A tryptophan on a helix, in a site lined with aliphatic side chains, prolines and several acids, marks the surface addressed here on a bacterial plasmid maintenance system antidote protein of the XRE family.

Target sequence: MLMHTPPHPAEVIREDILPELGLSVTEAAKQLGVSRVTLSRLLNGKAGISADMAIRLHKWLGDDSPSPESWLHQQADYDLWQAMQKNIPEVTPAYTASPA

Starting nanobody (VHH): EVQLVESGGGLVQPGGSLRLSCAASGRIGITYYMAWYRQAPGKGRELVAGIYANGSTNYADSVKGRFTISRDNAKNTLYLQMNSLRPEDTAVYYCVARELRLLSSDYFYIKRLDYWGQGTLVTVSS

Computed backbone of the complex, before any changes:
């Protein structure tokens, strides 16, 4: 049982960064070089952080901000947690090769 | 760490003008708000003027129409043009920068940090 649900990695952008900077979704999308629709889907949890977006976010927020790898890691933690809340699929373990 | 260095203070006659400058260096995160505060002898620090990254500004009522804040992003320098100076404007003027830092631990979070300059004295007297 998890003690803490990992947040969607884009939550900090929607809840903290955009309000603090006084940026609309349209303005932020322009700065990031993506469509408003692309960014909106990310901010609403309808899409995850891609490698392309991770690079853009790091460039957007500056050199001391989380690396592209950090964004992808957070997305993976979120995706794994979401998958673990579903029925576990039936998986047959690989057999162990015996010494021949 | 942001370092702020003010300059341009001095002695000026009532009705005169001064231009304060604040050079910012060592930026690490996003500086989204810069401002001038002042402190007169025996009083607390009060906001004079501020400017957000998007260019919007705010002013204390006592300086509206007389003072103009501006920022040169290329030089990372904040300015305060002070016109029609009065003895009541006598104070130490401080440059302030607010930085937003995006940090990572178990998850992403922001931290807000305020940096203050050393101050520059403005004296308005006959």
């Amino acid at each position: 049982m998890l003690m803490h649900t990992p947040p969607h990695p884009a939550e900090v952008i929607r809840e903290d960064i955009l309000p603090e900077l006084g940026l609309s979704v349209t303005e932020a999308a322009k700065q990031l070089g993506v469509s408003r629709v692309t960014l909106s889907r990310l901010l609403n949890g309808k899409a995850g952080i891609s490698a392309d977006m991770a690079i853009r976010l790091h460039k957007w927020l500056g050199d001391d901000s989380p690396s592209p790898e950090s964004w992808l890691h957070q997305q993976a933690d979120y995706d794994l947690w979401q998958a673990m809340q579903k029925n576990i699929p039936e998986v047959t373990p690989a057999y162990t090769a015996s010494p021949a | 760490e942001v370092q702020l260095v003010e300059s341009g203070g001095g002695l000026v006659q009532p009705g005169g003008s001064l231009r304060l400058s604040c050079a910012a260096s060592g930026r690490i995160g996003i500086t989204y708000y810069m401002a001038w505060y002042r402190q007169a002898p025996g009083k607390g620090r009060e906001l004079v003027a501020g400017i957000y990254a998007n260019g919007s500004t705010n002013y204390a009522d006592s300086v509206k129409g007389r003072f103009t804040i501006s920022r040169d992003n290329a030089k990372n320098t904040l300015y305060l043009q002070m016109n029609s100076l009065r003895p009541e404007d006598t104070a130490v003027y401080y440059c302030v920068a607010r930085e937003l830092r995006l940090l990572s631990s178990d998850y992403f979070y922001i931290k807000r940090l305020d940096y203050w300059g050393q101050g520059t004295l403005v004296t308005v007297s006959s």

Every structure and outcome below is a computed prediction, with nothing measured in a laboratory. Numbering runs sequentially along each chain rather than by an antibody scheme. Each design changes the template, meaning the best binder so far.

Initially, the binder's CDR3 sets Leu102 against target Val12, Ile17, Pro66 and Trp71, and Phe108 against target Val12, Pro66, Ser70, Trp71 and Gln74. In the same loop, Arg101 and Arg112 form salt bridges with target Asp64 and Glu20, respectively.

## Design 1

Q: Are Ile28Asn, Ile30Ser, Arg101Asn and Ser104Val together harmful or helpful to the modelled complex?

A: Harmful. In the template's CDR1, Ile28 rests on target Asp64 and Ile30 on target Leu21 and Leu61. The variant has no reliable pose, but polar replacements probably weaken that packing, and Asn101 cannot form a salt bridge.

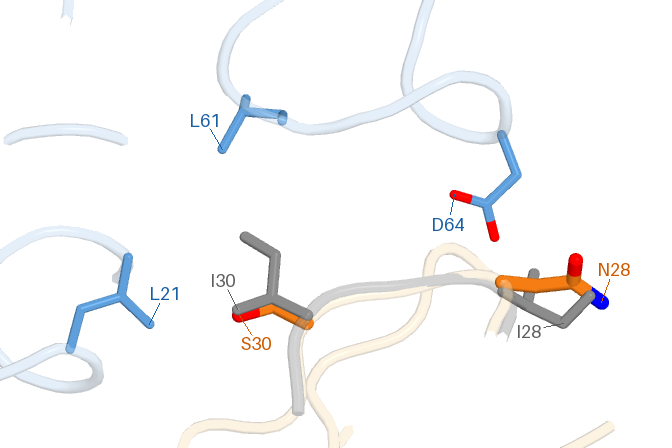
Ile30Ser and Ile28Asn are overlaid on the template pose, with old side chains gray, new ones orange, and target Leu21, Leu61 and Asp64 blue. Each close-up shows one of several predicted models, with close polar atoms joined by dashes; the text counts only contacts that most of the models share.

## Design 2

Q: How do Leu102Trp and Arg112Tyr affect predicted binding?

A: Unfavourably: binding suffers. The new contacts are uncertain. Tryptophan may crowd the hydrophobic patch that holds leucine, while tyrosine lacks the charge that pairs with target Glu20.

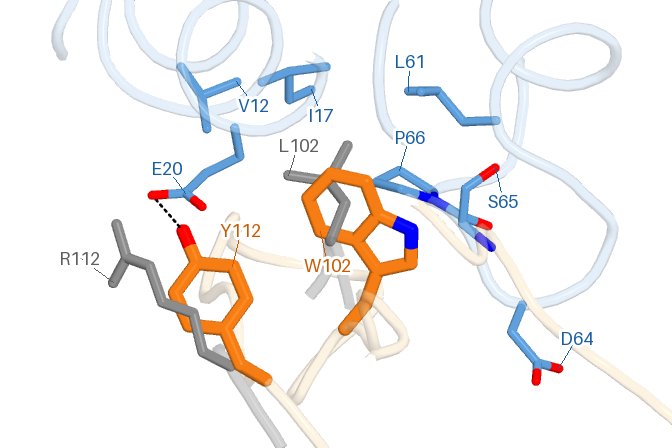
Leu102Trp and Arg112Tyr appear with target Val12, Ile17, Glu20 and Pro66.

## Design 3

Q: What binding outcome is expected from Arg101Gln, Leu102Phe, Asp106Ser and Phe108Pro?

A: Likely impaired relative to the template. Both binder residues touching target Trp71 change, and no dependable pose emerges. Proline removes a broad ring and may distort CDR3.

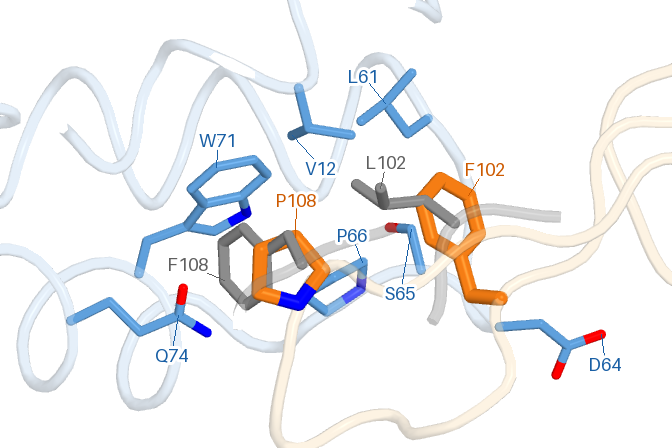
Leu102Phe and Phe108Pro appear with target Val12, Pro66 and Trp71.

## Design 4

Q: Do Gly29Ser, Leu102Phe, Asp106Ala and Phe108Asp enhance predicted affinity?

A: No, it is diminished. Binder Gly29 and Asp106 only graze the target, so suspicion falls on the larger side chain at 102 and the charge at 108, which would be costly to bury. The geometry remains unresolved.

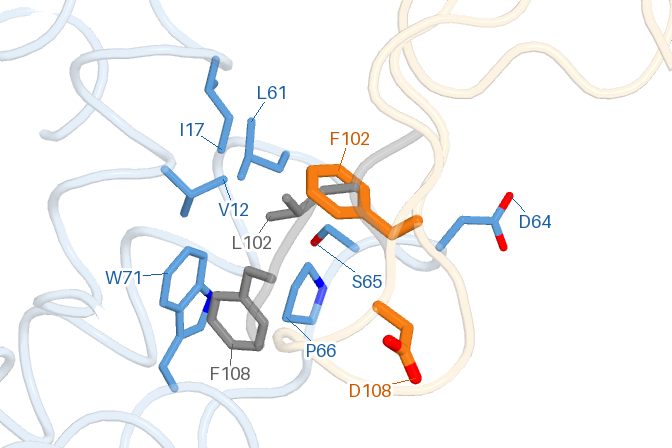
Leu102Phe and Phe108Asp appear with target Val12, Ile17 and Trp71.

## Design 5

Q: Is predicted binding impaired by Phe108Ile and Arg112Thr?

A: No, it is preserved, and the template stays. Ile108 retains target Pro66, Ser70 and Trp71 and makes a backbone hydrogen bond to Gln74, which binder Tyr107 now also touches. These gains may offset the lost salt bridge to target Glu20 and lost packing on target Val12.

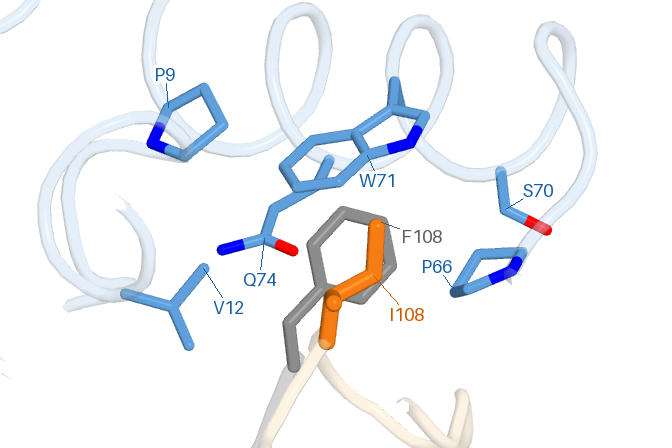
Phe108Ile appears with target Pro66, Ser70, Trp71 and Gln74.

## Design 6

Q: True or false: Leu102Met with Arg112Val weakens predicted binding.

A: True. Valine cannot pair with target Glu20, but design 5 tolerates losing that bridge. Flexible methionine may therefore fit the hydrophobic patch poorly, though no trustworthy pose confirms it.

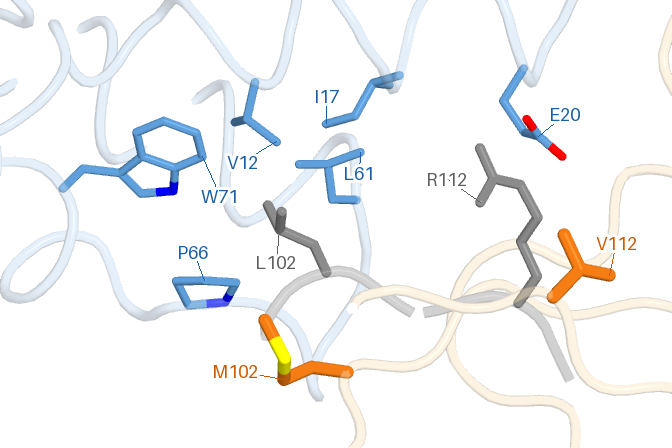
Leu102Met and Arg112Val are overlaid on the template pose with target Ile17, Glu20 and Trp71.

## Design 7

Q: Are Ile30Phe, Phe108Asp, Ile110Arg and Arg112Tyr harmful or helpful to the modelled complex?

A: Harmful as a set, leaving the placement uncertain. Binder Ile110 lies against target Asp16, where arginine might seem attractive, but any benefit could be outweighed by Asp108 facing nonpolar surface.

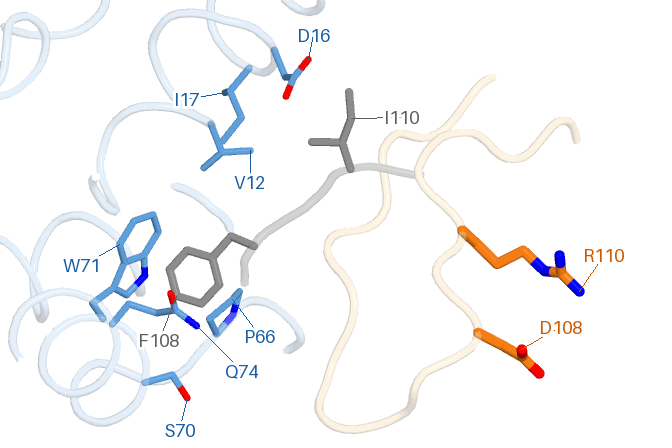
Phe108Asp and Ile110Arg are overlaid on the template pose with target Val12, Asp16 and Trp71.

## Design 8

Q: What effect do Ser105Asp and Asp106Ile have on predicted binding?

A: A neutral one, and neither is kept. Both CDR3 positions merely brush target Gln74 in the template, which may explain the tolerance, although the variant's own pose is doubtful.

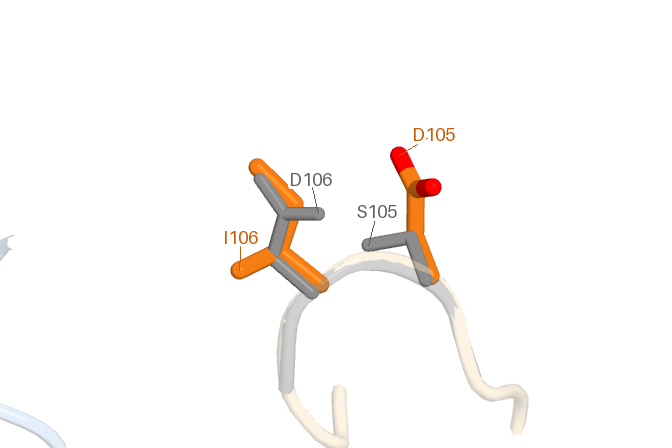
Asp106Ile and Ser105Asp appear with no target residue close enough to draw.

## Design 9

Q: What is expected from Gly29Ser, Arg101Phe, Ser104Lys and Tyr107Phe?

A: Binding is likely impaired. Phe101 gives up the charge facing target Asp64, and binder Tyr107, resting on target Pro7, loses its hydroxyl. Without a settled pose, the cause stays open.

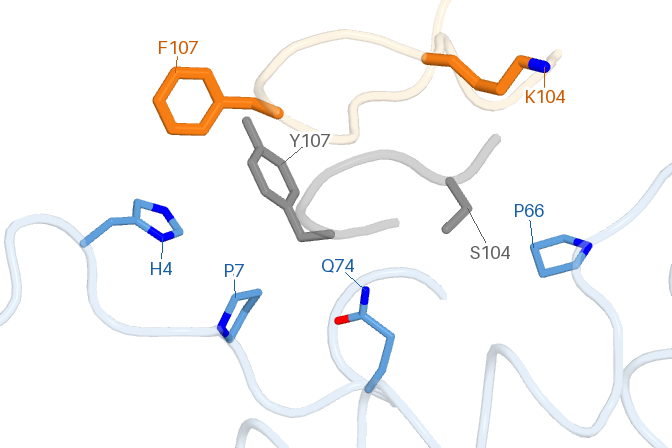
Tyr107Phe and Ser104Lys are overlaid on the template pose with target Pro7, Pro66 and Gln74.

## Design 10

Q: Do Ile30Ala, Ser104Met, Tyr107Ser and Phe108Trp enhance computed affinity?

A: No, it falls. Ala30 and Ser107 offer less surface to target Leu21, Leu61 and Pro7, while Trp108 may be too bulky. These are inferences, as the new contacts are unclear.

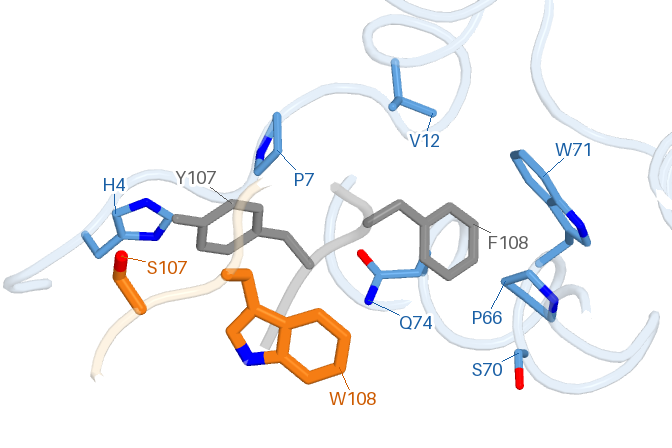
Phe108Trp and Tyr107Ser are overlaid on the template pose with target Pro7, Pro66 and Trp71.

## Design 11

Q: Is predicted binding impaired by Leu102Phe and Phe108Met?

A: Yes, and the binder is no longer reliably placed. Both replacements are hydrophobic, suggesting that the patch around target Val12 and Trp71 selects for shape as well.

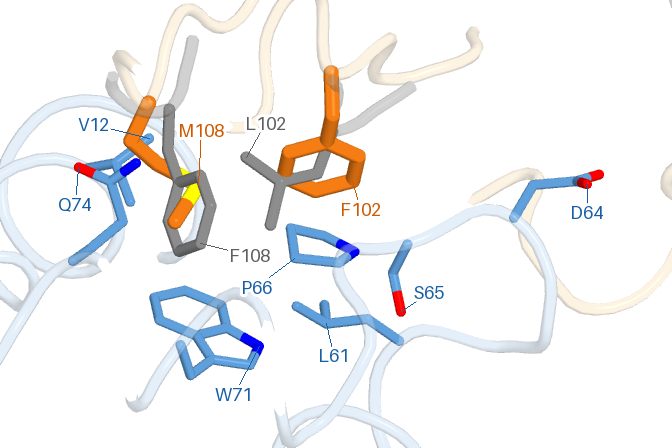
Phe108Met and Leu102Phe appear with target Val12, Pro66 and Trp71.

## Design 12

Q: True or false: Tyr107Ser with Phe108Tyr weakens modelled binding.

A: True. Serine removes the ring lying on target Pro7, and Tyr108 may push a hydroxyl into nonpolar surroundings. No firm pose separates these explanations.

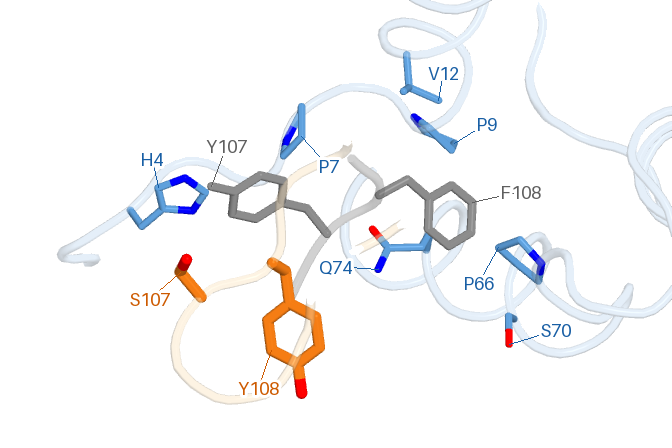
Phe108Tyr and Tyr107Ser are overlaid on the template pose with target Pro7, Val12 and Pro66.

## Design 13

Q: Are Asn54Thr and Ile110Gln harmful or helpful to the predicted complex?

A: Harmful. Asn54 in CDR2 scarcely reaches target Gly22, so disturbed packing between binder position 110 and target Asp16 seems the likelier cause, though the new arrangement is uncertain.

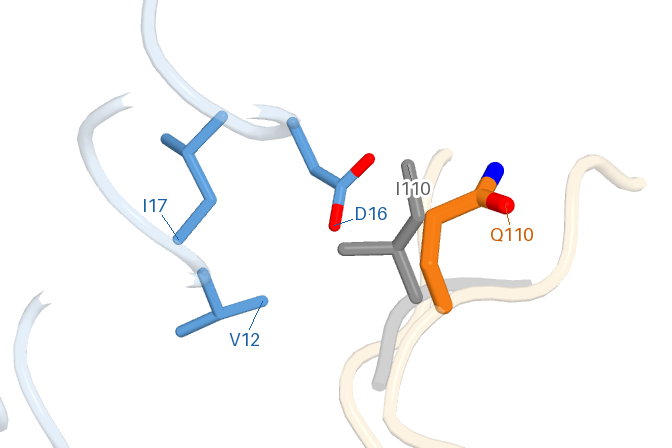
Ile110Gln is overlaid on the template pose with target Val12, Asp16 and Ile17.

## Design 14

Q: How do Tyr32Ser and Glu99Arg affect predicted binding?

A: Favourably: binding improves, and this becomes the template. In CDR3, Glu99 has no steady partner, whereas Arg99 forms a salt bridge with target Asp64, a plausible source of the gain. In CDR1, Ser32 keeps tyrosine's hydrogen bond to target Glu20 but releases Leu21. Binder Asn54 and Phe108 also gain packing on target Gly22 and Pro9, respectively.

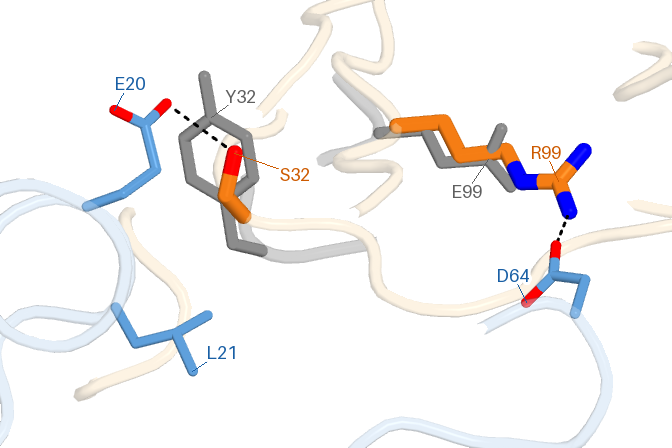
Tyr32Ser and Glu99Arg appear with target Glu20, Leu21 and Asp64.

## Design 15

Q: What binding outcome is expected from Arg101Asn and Leu103Phe?

A: Likely impaired relative to the new template. Asn101 loses the bridge to target Asp64, and position 103 has no steady contact before or after. The loop may shift: binder Leu102 leaves target Ile17 and Phe108 leaves target Pro9, although binder Leu100 and Ile110 gain packing.

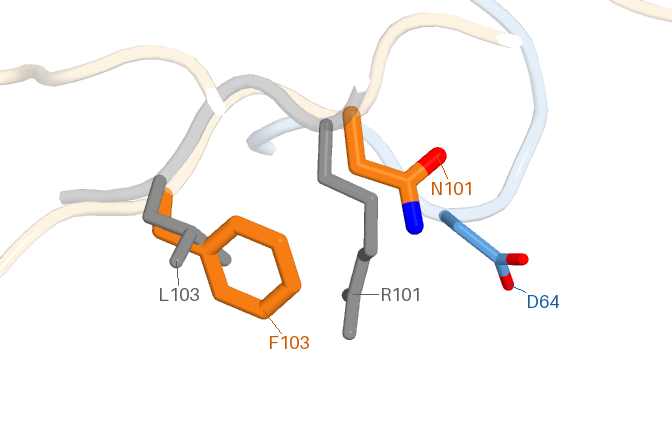
Arg101Asn and Leu103Phe appear with target Asp64.

## Design 16

Q: Do Arg101Gln and Lys111Arg enhance predicted affinity?

A: No, it is comparable, and the template stays. Binder position 111 remains disengaged. Gln101 gives up target Asp64, perhaps tolerably because binder Arg99 still pairs with it. Losing this bridge alone therefore seems insufficient to explain design 15.

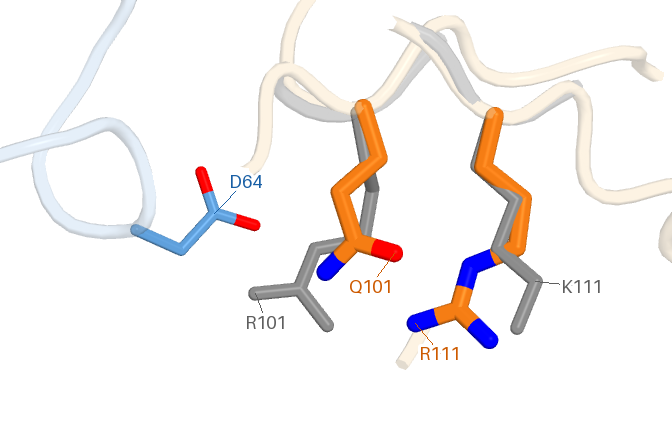
Arg101Gln and Lys111Arg appear with target Asp64.

## Design 17

Q: Is predicted binding impaired by Leu102Ile and Asp106Pro?

A: Not at all; it is enhanced, and both are carried forward. Ile102 keeps target Val12, Ile17 and Pro66, trades Trp71 for Ser65, and adds a backbone-to-backbone hydrogen bond with Asp64. The backbone of Pro106 bonds to target Gln74, previously only grazed, while binder Arg27 and Ile28 bond to the backbone of target Asp63. Branched isoleucine and rigid proline may together steady CDR3.

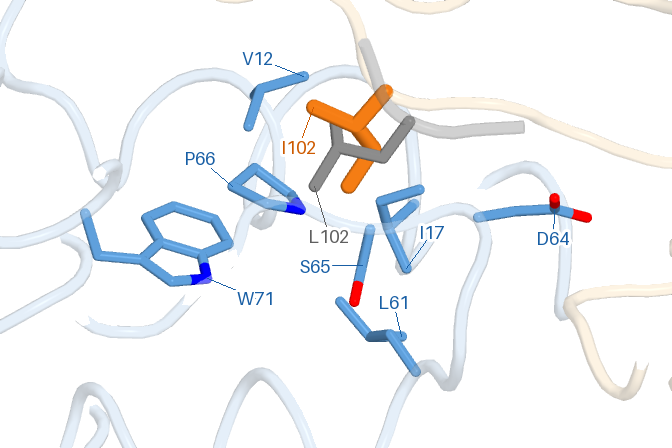
Leu102Ile appears with target Val12, Ile17, Asp64, Ser65 and Pro66.

## Design 18

Q: True or false: Ile28Thr with Phe108Ile weakens predicted binding.

A: True. Thr28 disengages, the CDR1 bonds to target Asp63 vanish, and binder Arg101 loses target Asp64. Ile108 no longer reaches target Pro9, though binder Ile102 and Tyr107 gain contacts. Since design 5 tolerates Ile108, Thr28 or the altered template may be responsible.

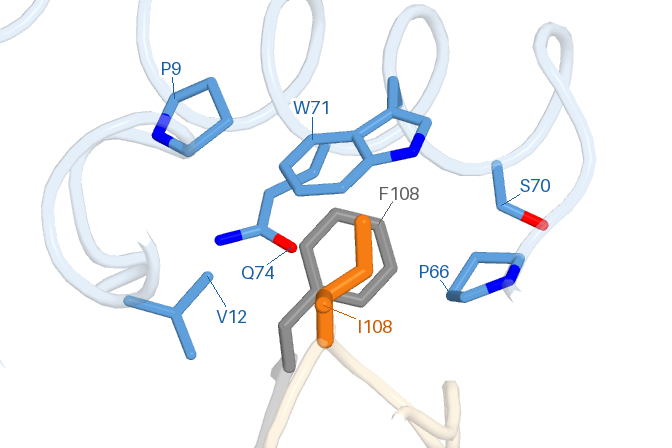
Phe108Ile appears with target Pro9, Val12, Pro66 and Trp71.

## Design 19

Q: Are Gly29Asn, Ile30Leu, Thr31Ile and Ser56Asp harmful or helpful to the modelled complex?

A: Helpful, and all are kept. In CDR1, Asn29 adds a hydrogen bond to the backbone of target Leu61, while Leu30 stays against that residue and releases target Leu21. Binder Arg27 forms a salt bridge with target Asp63, replacing the CDR1 bonds to its backbone. Binder position 31 still only skims the target and 56 has no steady contact, so the new polar pairings may explain the gain.

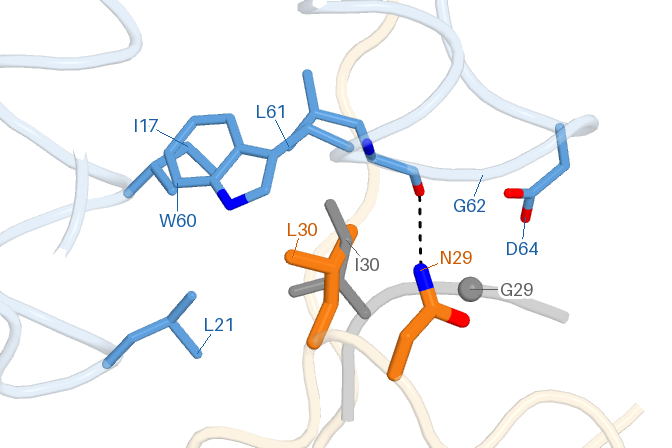
Ile30Leu and Gly29Asn appear with target Leu21, Leu61 and Asp64.

## The resulting binder

Design 19 is the best overall, predicted to be far better than the start. It carries Gly29Asn, Ile30Leu, Thr31Ile, Tyr32Ser, Ser56Asp, Glu99Arg, Leu102Ile and Asp106Pro.

Final sequence: EVQLVESGGGLVQPGGSLRLSCAASGRINLISYMAWYRQAPGKGRELVAGIYANGDTNYADSVKGRFTISRDNAKNTLYLQMNSLRPEDTAVYYCVARRLRILSSPYFYIKRLDYWGQGTLVTVSS

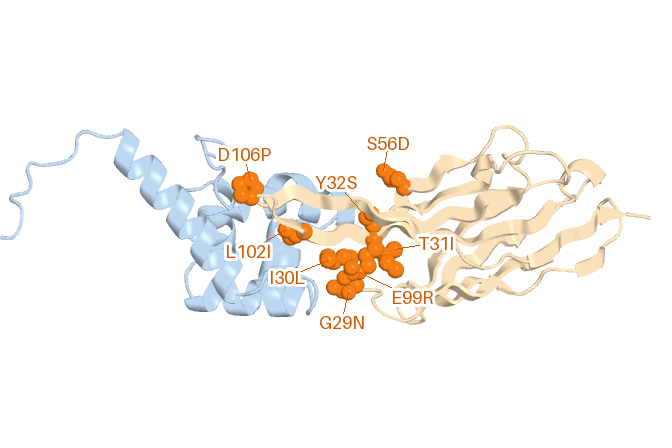
The final complex shows the target in pale blue, the binder in pale orange, and changed side chains as orange spheres.

The predictions favor a hydrophobic CDR3 core, with branched Ile102 and aromatic Phe108 covering target Val12, Pro66 and Trp71. Beside it, they favor a ring at binder position 107 for target Pro7, and aliphatic side chains at 30, 100 and 110 for target Leu61, Leu21 and Asp16, respectively. Binder arginines at 27, 99, 101 and 112 meet target Asp63, Asp64 and Glu20, though the last two arginines can be replaced in some settings. Binder Asn29 and the Pro106 backbone add hydrogen bonds.

Because every change is tested in company, individual blame is tentative. Still, the predictions disfavor aromatics or methionine at binder position 102; charge, proline, methionine or larger rings at 108; and small or polar replacements at 28, 30, 107 and 110.